# Side-chain swaps in a minibinder against a DUF4259 protein

The target, a DUF4259 domain-containing protein from Actinomycetes: MGAWGVKALQSDEGLELLSAIEGLAAERSSVTADELVAAARNEGFLSDDPGDDEYLFDVTALALSEILTGDTDQLADPALGGVALEATAEGTRVLLAWLHRIRDSDEEDREYLELWVGDPEQAAHLEKTIAALEALSSGSAPASS

The starting design, an 85-residue minibinder: SEKELEKKKKKLYRKSSMKVFIFAKQKGLSESYRYFVALKFKAKFEELDKKYKSLEKLEIEAEKLVKESMELVKKVAEIQAKEEQ

Folding the sequences together gives this model.
């Protein structure tokens, strides 16, 4: 299965990631960006180096960013339903660095971009997701008080 | 090698399924109908992968599957258009 939308969560790999990390929701009321990144790395869905041209890692980085920014999909929603997500600094910076690496690559140098062949909706979604992560990392997250 | 062949098969699947998805997007299919088309494509591609041992034969059959899936997209787009009226 490839994709049915521009969101990484609207893809086979995005759903596989959710299945691999859904256990985070079972034991807590909140999950941090740092924990999402750590879980994805532990399951082999993400490496430490955004220079790695591996399709799964690019989809994972975008999918975790969609989860963190609340841009989820109905098929993906039940996996982490009922937990609050916290945009903690280290995990958010890791995801931002990764998405910047995707955006700033040439199509010929990155399988993820080559696959999408310059689709303008995908490009807009990537930019929107980066902007949403930047807003979170700048301390725009709502105060619980 | 065996690992390199599986990599090439995964890349073939991604490219082939993306062609169908982009066509479905161009035809204005809803996300639910695009998901239905994607599931059908995956199941049929997995059948081809089990049936054909060589990458060359699999590539040929995947092209046929893409064309078949594009015809399915056209039919589904007609159904969706009638539902919206």

Two binder helices meet the target. Helix 1 lies against target Leu115 and Trp116, flanked by the acidic pairs Glu13/Glu111 and Asp119/Glu121, and also reaches the target's N-terminal loop, Met1 to Gly5. Helix 2 meets that loop chiefly at Met1 and Trp4.

Nothing here is measured: all structures and effects on binding are a model's predictions. Each mutant is built from, and compared with, the working design, meaning the best sequence up to that point.

## The N-terminal loop and the acidic flanks

The mutant Y13F/E31K is predicted to bind more weakly than the starting design. On helix 1, binder Tyr13 hydrogen-bonds to the backbone of target Met1 and Gly2; phenylalanine, lacking the hydroxyl, only rests against Met1. On helix 2, Lys31 removes a like-charge pairing with target Asp73, but gives up the hydrogen bond from Glu31 to target Gln10 and makes little contact of its own. The effects of the two swaps cannot be separated.

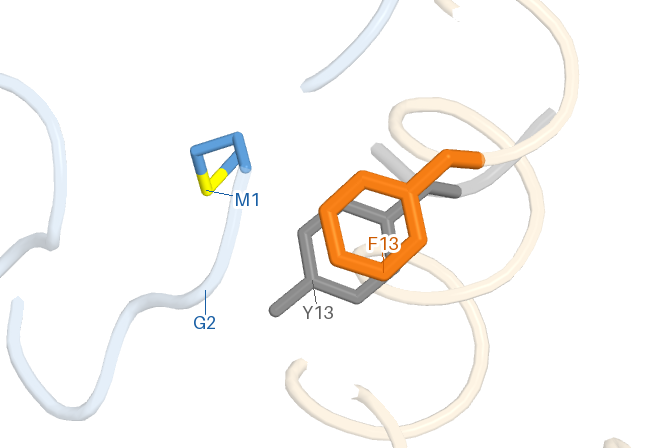
Y13F beside target Met1 and Gly2, with the old side chain in gray, the new one in orange and target residues in blue. These views use one predicted model apiece and draw its polar contacts as dashes; a bond that most other predictions lack is treated as absent in the text.

K25M with Y35V comes out far behind in the prediction. Binder Lys25, on helix 1, forms salt bridges with target Asp119 and Glu121, whereas neutral methionine merely lies against Glu121. On helix 2, Tyr35 covers target Met1, Trp4 and Leu75, and the shorter valine reaches only Trp4. Depriving an acidic pair of its positive partner is a plausible cost, though the lost packing may contribute.

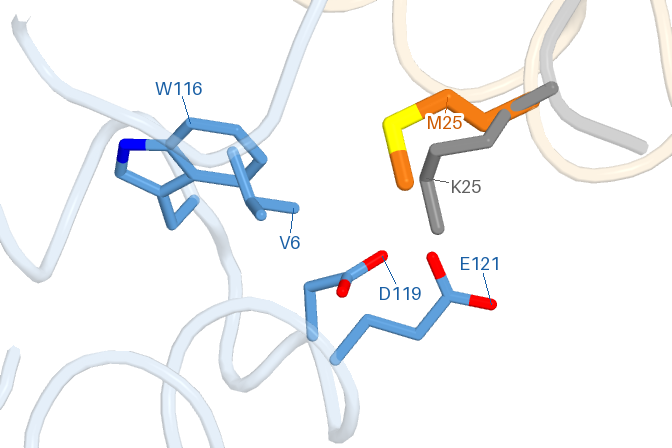
K25M with target Val6, Trp116, Asp119 and Glu121.

With Y13V and R14I, the binder is predicted to bind more tightly. Val13 stays against target Met1 without the tyrosine's hydrogen bonds. Its neighbor Ile14 keeps target Tyr55 but loses the arginine's contact with Leu115 and its salt bridges to Glu13 and Glu111. These losses do not explain a gain, but compensation may come from elsewhere: binder Lys11 now pairs with target Glu54 and Glu111, and binder Ile22 meets target Val117. Both swaps enter the working design.

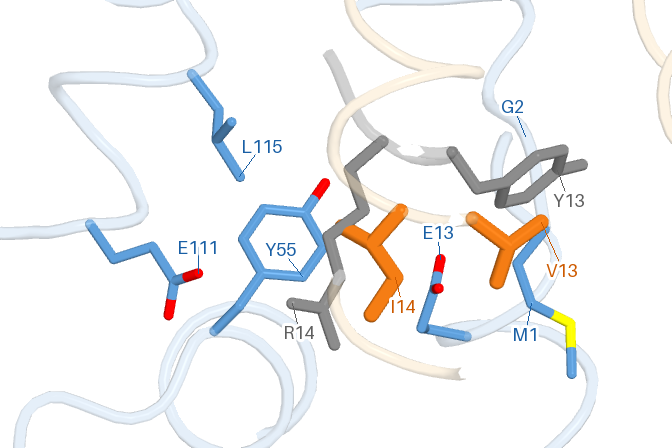
R14I and Y13V among target Met1, Gly2, Glu13, Tyr55, Glu111 and Leu115.

K11Y with R34L leaves predicted binding about the same. Binder Tyr11 forfeits the salt bridges to target Glu54 and Glu111 and only grazes the surface. On helix 2, Leu34 still lies against target Trp4 but cannot donate the arginine's hydrogen bond to its backbone. Neither polar interaction appears essential in this setting, and the working design is unchanged.

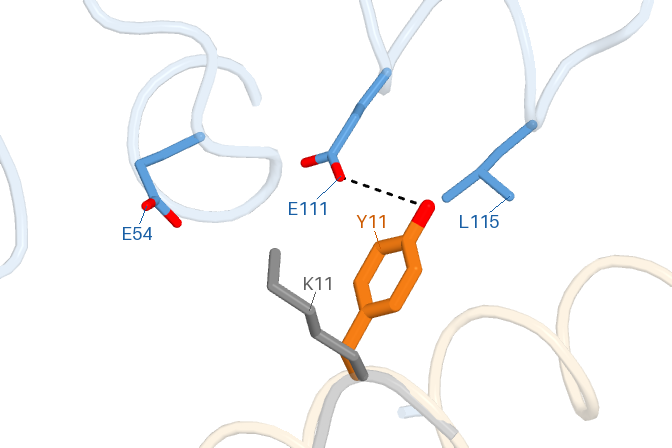
K11Y near target Glu54, Glu111 and Leu115.

## The Leu115–Val117 patch and its surroundings

The triple mutant M18Q/I22F/A38H comes out ahead in the prediction. On helix 1, Gln18 trades the methionine's contact with target Trp116 for a hydrogen bond to the backbone of Leu115, against which it still rests. The broader Phe22 covers target Asp119 as well as Trp116 and Val117. On helix 2, where Ala38 scarcely reaches the target, histidine fits against target Gly2, Trp4 and Asp12 and hydrogen-bonds to Asp12.

Binder Lys42 also gains contact with target Asp12, while a few contacts lapse, including the bridge from binder Lys11 to target Glu54. Filling space while satisfying polar groups probably helps, although no single swap can take the credit. All three are carried forward.

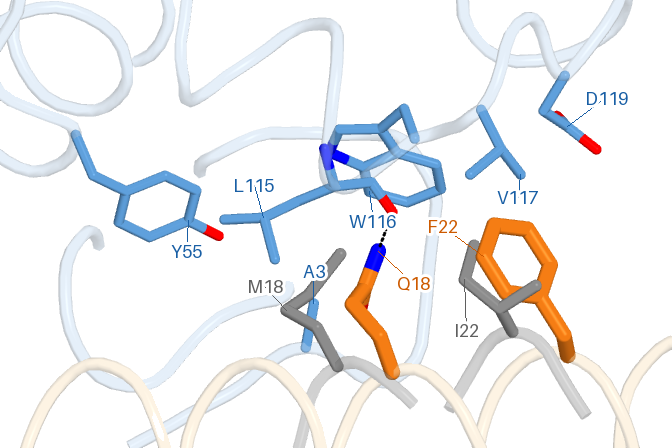
I22F and M18Q with target Leu115, Trp116, Val117 and Asp119.

V13M with R34Y is less likely to bind, by the model. Binder Met13 touches target Met1, as valine does. Tyr34 remains against target Trp4 without the backbone hydrogen bond. Leucine lacks that bond too, in a mutant that holds level, so the bulk of the ring or the swap at 13 seems a likelier cause. New salt bridges from binder Lys7 and Lys11 to target Glu54 and Glu114, respectively, do not make up the difference.

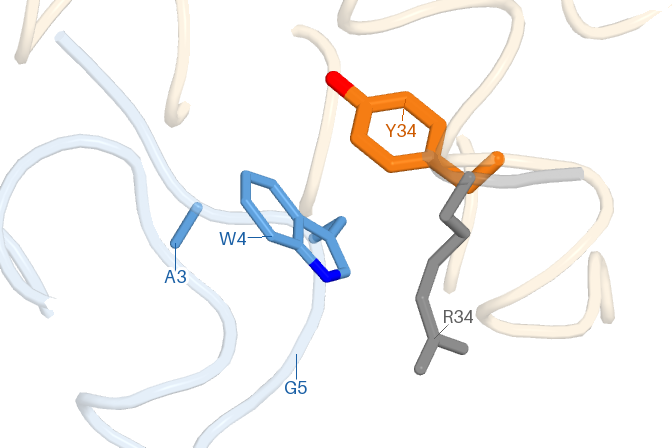
R34Y beside target Ala3, Trp4 and Gly5.

Weaker binding is predicted for S17G/F22R. Ser17, on helix 1, only brushes the target's first three residues, and glycine holds no lasting contact. Binder Arg22 hydrogen-bonds to the backbone of target Leu115 and Val117 but gives up the ring's packing across Trp116, Val117 and Asp119. Those bonds may be a poor exchange for burying nonpolar surface, and glycine may also loosen the helix.

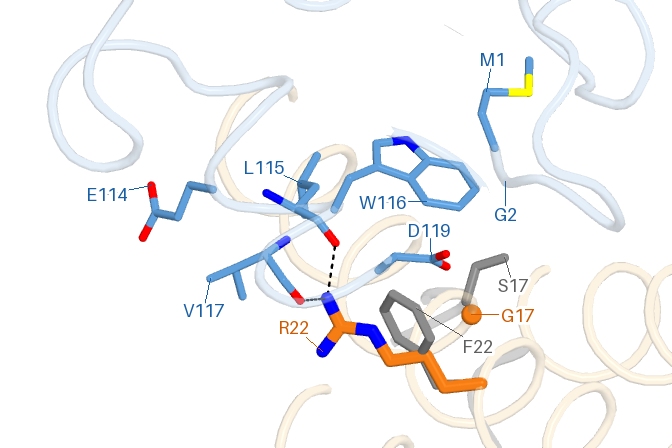
F22R and S17G with target Met1, Gly2, Leu115, Trp116, Val117 and Asp119.

Together, V13A, F22M and K25I make the binder far less likely to bind, by the model. The mutant cannot be placed reliably on the target, so its contacts are unknown. The swaps shrink the side chain facing target Met1, remove the ring over Trp116 and Val117, and take away the charge paired with Asp119 and Glu121. As with K25M, a large setback accompanies a neutral residue at binder position 25, which suggests that the charge matters.

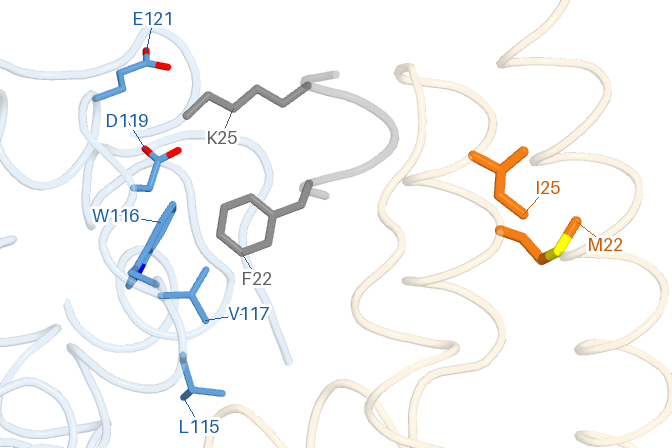
F22M and K25I, laid onto the working design's pose, near target Trp116, Val117, Asp119 and Glu121.

## Around target Trp4 and Trp116

S17Y with R34Y is predicted to bind much more weakly. Binder Tyr17 presses on target Met1 and Gly2, which serine hardly reaches, and Tyr34 again keeps target Trp4 without the hydrogen bond. Binder His38 loses its packing against target Asp12, and binder Lys25 its packing against Glu121, although salt bridges form to target Glu54 and Glu114. Two added rings may crowd the N-terminal loop and disturb the fit nearby.

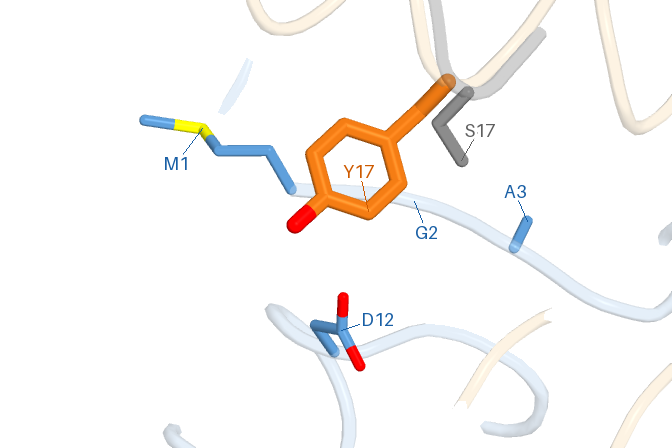
S17Y with target Met1, Gly2, Ala3 and Asp12.

The prediction puts F21A/R34Q/Y35E far behind. Phe21, on helix 1, spans target Trp4, Gly5 and Trp116, linking the two parts of the site; alanine reaches only Trp4. Binder Gln34 and Glu35 also keep only Trp4, losing the backbone hydrogen bond and target Leu75, respectively. Binder Phe22, though unaltered, comes away from target Trp116, Val117 and Asp119. One reading is that the ring at 21 helps seat this whole stretch of helix.

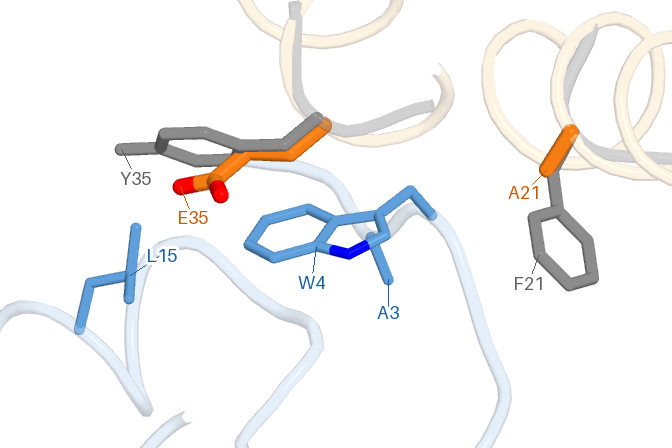
F21A and Y35E near target Ala3, Trp4 and Leu15, with the old binder laid onto the new pose.

Much weaker binding is predicted for Q18A/H38P. Binder Ala18 loses both the hydrogen bond and the packing at target Leu115 and meets Met1 instead, while the backbone of binder Ile14 bonds to that of Met1. Pro38 retains target Gly2 and Trp4 but not Asp12, which binder Lys42 also leaves. Two polar anchors are thus gone, and proline, having no backbone NH, may distort helix 2 as well.

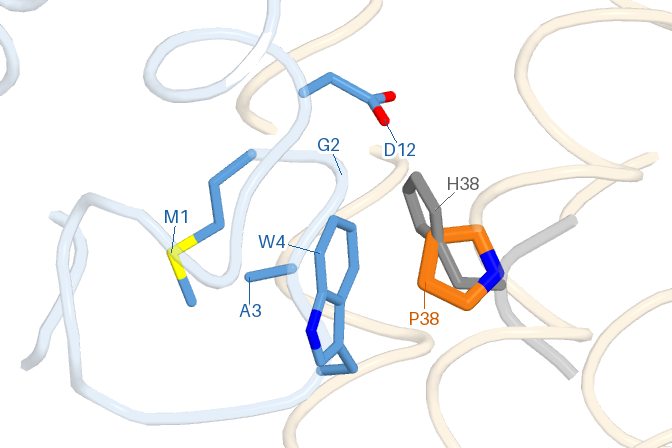
H38P among target Met1, Gly2, Ala3, Trp4 and Asp12.

F22I with Y35I comes out behind in the prediction. Binder Ile22 only skims target Trp116, where the ring covers Trp116, Val117 and Asp119. Ile35 holds target Trp4 but not Leu75. Both side chains remain hydrophobic, so reach and shape probably account for the difference; a new bridge from binder Lys7 to target Glu54 does not offset it.

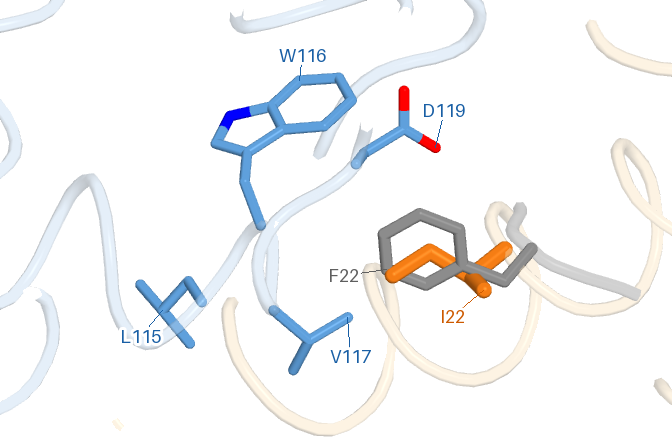
F22I beside target Leu115, Trp116, Val117 and Asp119.

By the model, F21E/R34W is far less likely to bind. No dependable arrangement of the complex emerges, so only the old contacts can guide an explanation. Glutamate would put a charge where binder Phe21 lies against target Trp4 and Trp116, a costly place to shed water. Tryptophan would put a large rigid ring where binder Arg34 bonds to the Trp4 backbone.

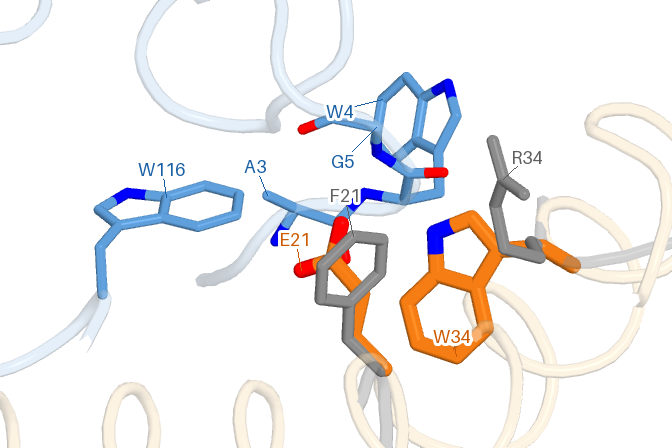
F21E and R34W, laid onto the working design's pose, with target Ala3, Trp4, Gly5 and Trp116.

F21Y with R34W also falls far behind in the prediction. Binder Tyr21 keeps the phenylalanine's contacts with target Trp4, Gly5 and Trp116, and Trp34 lies against target Ala3 and Trp4 without the arginine's hydrogen bond. Such modest changes do not explain so large a drop. R34W is common to this mutant and the previous one, making it a suspect, but a poorly accommodated hydroxyl at 21 remains possible.

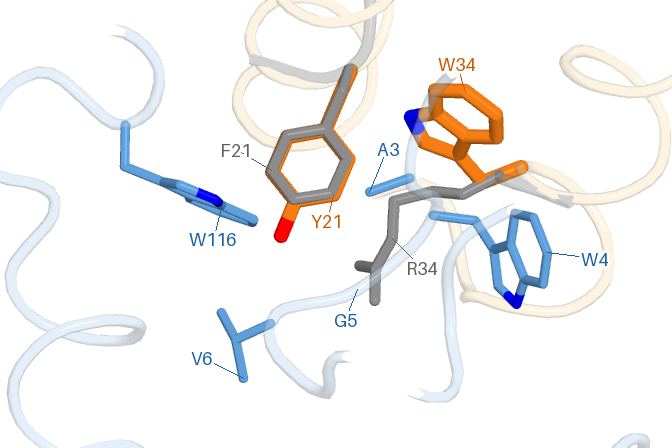
F21Y and R34W with target Ala3, Trp4, Gly5, Val6 and Trp116.

## The Tyr55 and Leu115 side

K11T with F22I is predicted to bind more weakly. Binder Lys11 makes only glancing contact with target Glu111 in the working design, and threonine settles against Leu115 instead. Ile22 loses the ring's packing and just grazes target Asp119. Gains elsewhere, including a bridge from binder Lys10 to target Glu111, are not enough. F22I has now fallen behind with two different partners, which points to the loss of the ring's coverage.

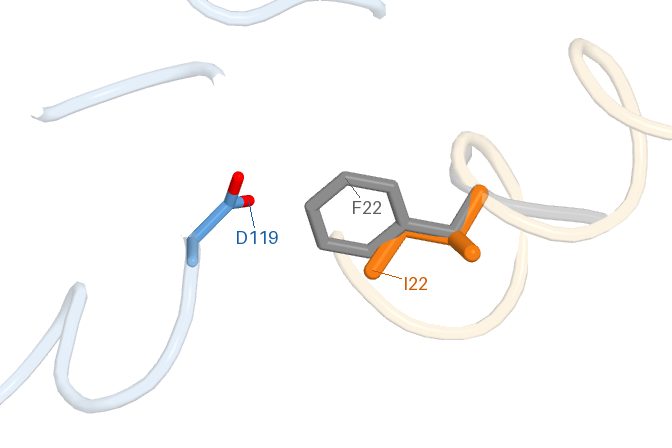
F22I near target Asp119, with the old binder laid onto the new pose.

Tighter binding is predicted for I14R/Y35K. The restored binder Arg14 keeps the isoleucine's contacts with target Tyr55 and Leu115 and adds salt bridges to Glu13 and Glu111. Arginine suits such a mixed surface, having a nonpolar stem and a charged tip. Binder Lys35 rests against target Trp4 but loses Leu75, and binder Glu31 no longer sits close to the like-charged target Asp73.

Better charge matching is the likely source of the gain, though neither swap is tested alone. The earlier advance with Y13V/R14I therefore need not reflect any preference for isoleucine. Arg14 and Lys35 join the working design.

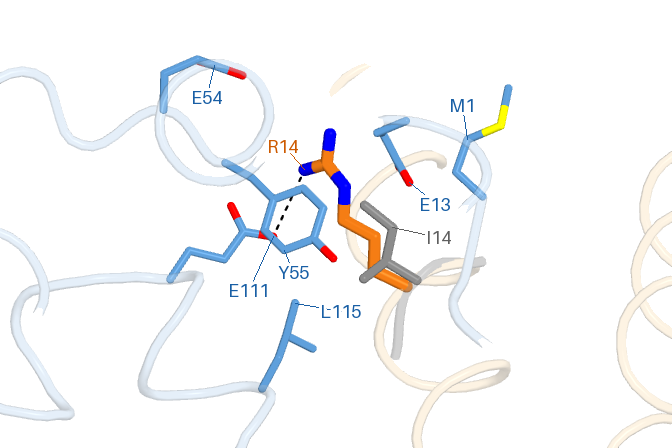
I14R among target Glu13, Glu54, Tyr55, Glu111 and Leu115.

Q18Y with F22L comes out about level in the prediction. Binder Tyr18 gives up the bond to the target Leu115 backbone, bonds to Tyr55 instead, and spreads over Gly2, Ala3, Tyr55, Leu115 and Trp116. Binder Leu22 keeps target Trp116 but loses Val117 and Asp119. A gain at one position may cancel a loss at the other. Neither swap is kept.

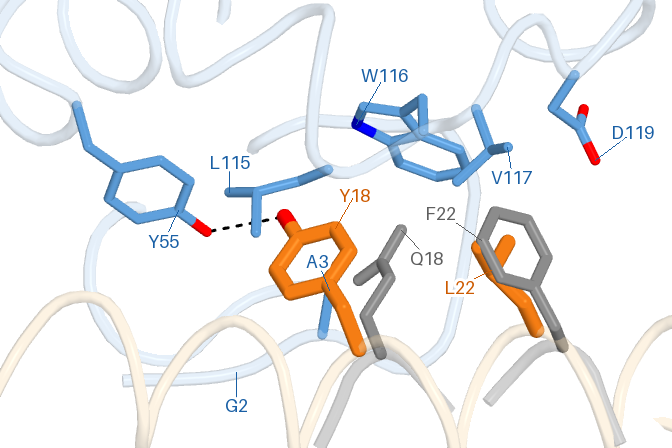
Q18Y and F22L with target Gly2, Ala3, Tyr55, Leu115, Trp116, Val117 and Asp119.

The mutant S17V/Q18L is less likely to bind, by the model. Binder Val17 sits against target Gly2, which serine only brushes. Leu18 touches target Leu115 and Trp116 but cannot make the glutamine's hydrogen bond, and binder Lys25 loses its packing against target Glu121. The added nonpolar contact apparently fails to replace a polar anchor, though valine's low helix propensity could also contribute.

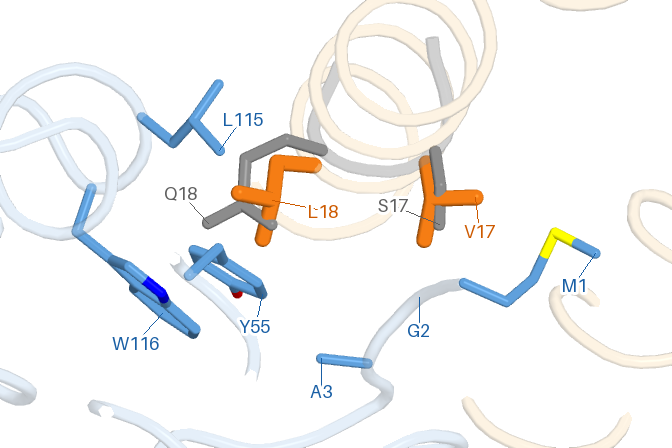
Q18L and S17V with target Met1, Gly2, Ala3, Tyr55, Leu115 and Trp116.

## The interface as a whole

The best design overall: SEKELEKKKKKLVRKSSQKVFFFAKQKGLSESYRKFVHLKFKAKFEELDKKYKSLEKLEIEAEKLVKESMELVKKVAEIQAKEEQ

It differs from the start by Y13V, M18Q, I22F, Y35K and A38H, and is predicted to bind far more tightly, through a confidently modelled interface.

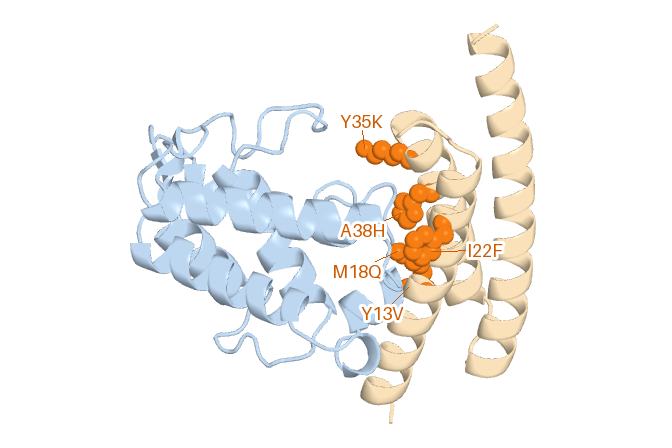
The final complex, with the target in pale blue, the binder in pale orange and side chains that differ from the start as orange spheres.

The predictions favor an aromatic center flanked by positive charges. Binder Phe21 links target Trp4 and Trp116, and Phe22 extends the cover to Val117 and Asp119. On either side, binder Arg14 pairs with target Glu13 and Glu111, and binder Lys25 with target Asp119 and Glu121. Position 18 fares best with a side chain that both packs and hydrogen-bonds, such as glutamine or possibly tyrosine. On helix 2, His38 and Lys42 engage target Asp12 through a hydrogen bond and a salt bridge, Glu31 bonds to target Gln10, and the long, flexible Arg34 and Lys35 lie against target Trp4.

Because the swaps come in groups, the warnings are inferences. The predictions disfavor a neutral residue at binder position 25, replacement of Phe21, isoleucine or arginine in place of Phe22, an aromatic ring at 34, proline at 38, and glycine, valine or tyrosine in place of Ser17. Extra salt bridges at the rim do not rescue mutants that disturb these positions.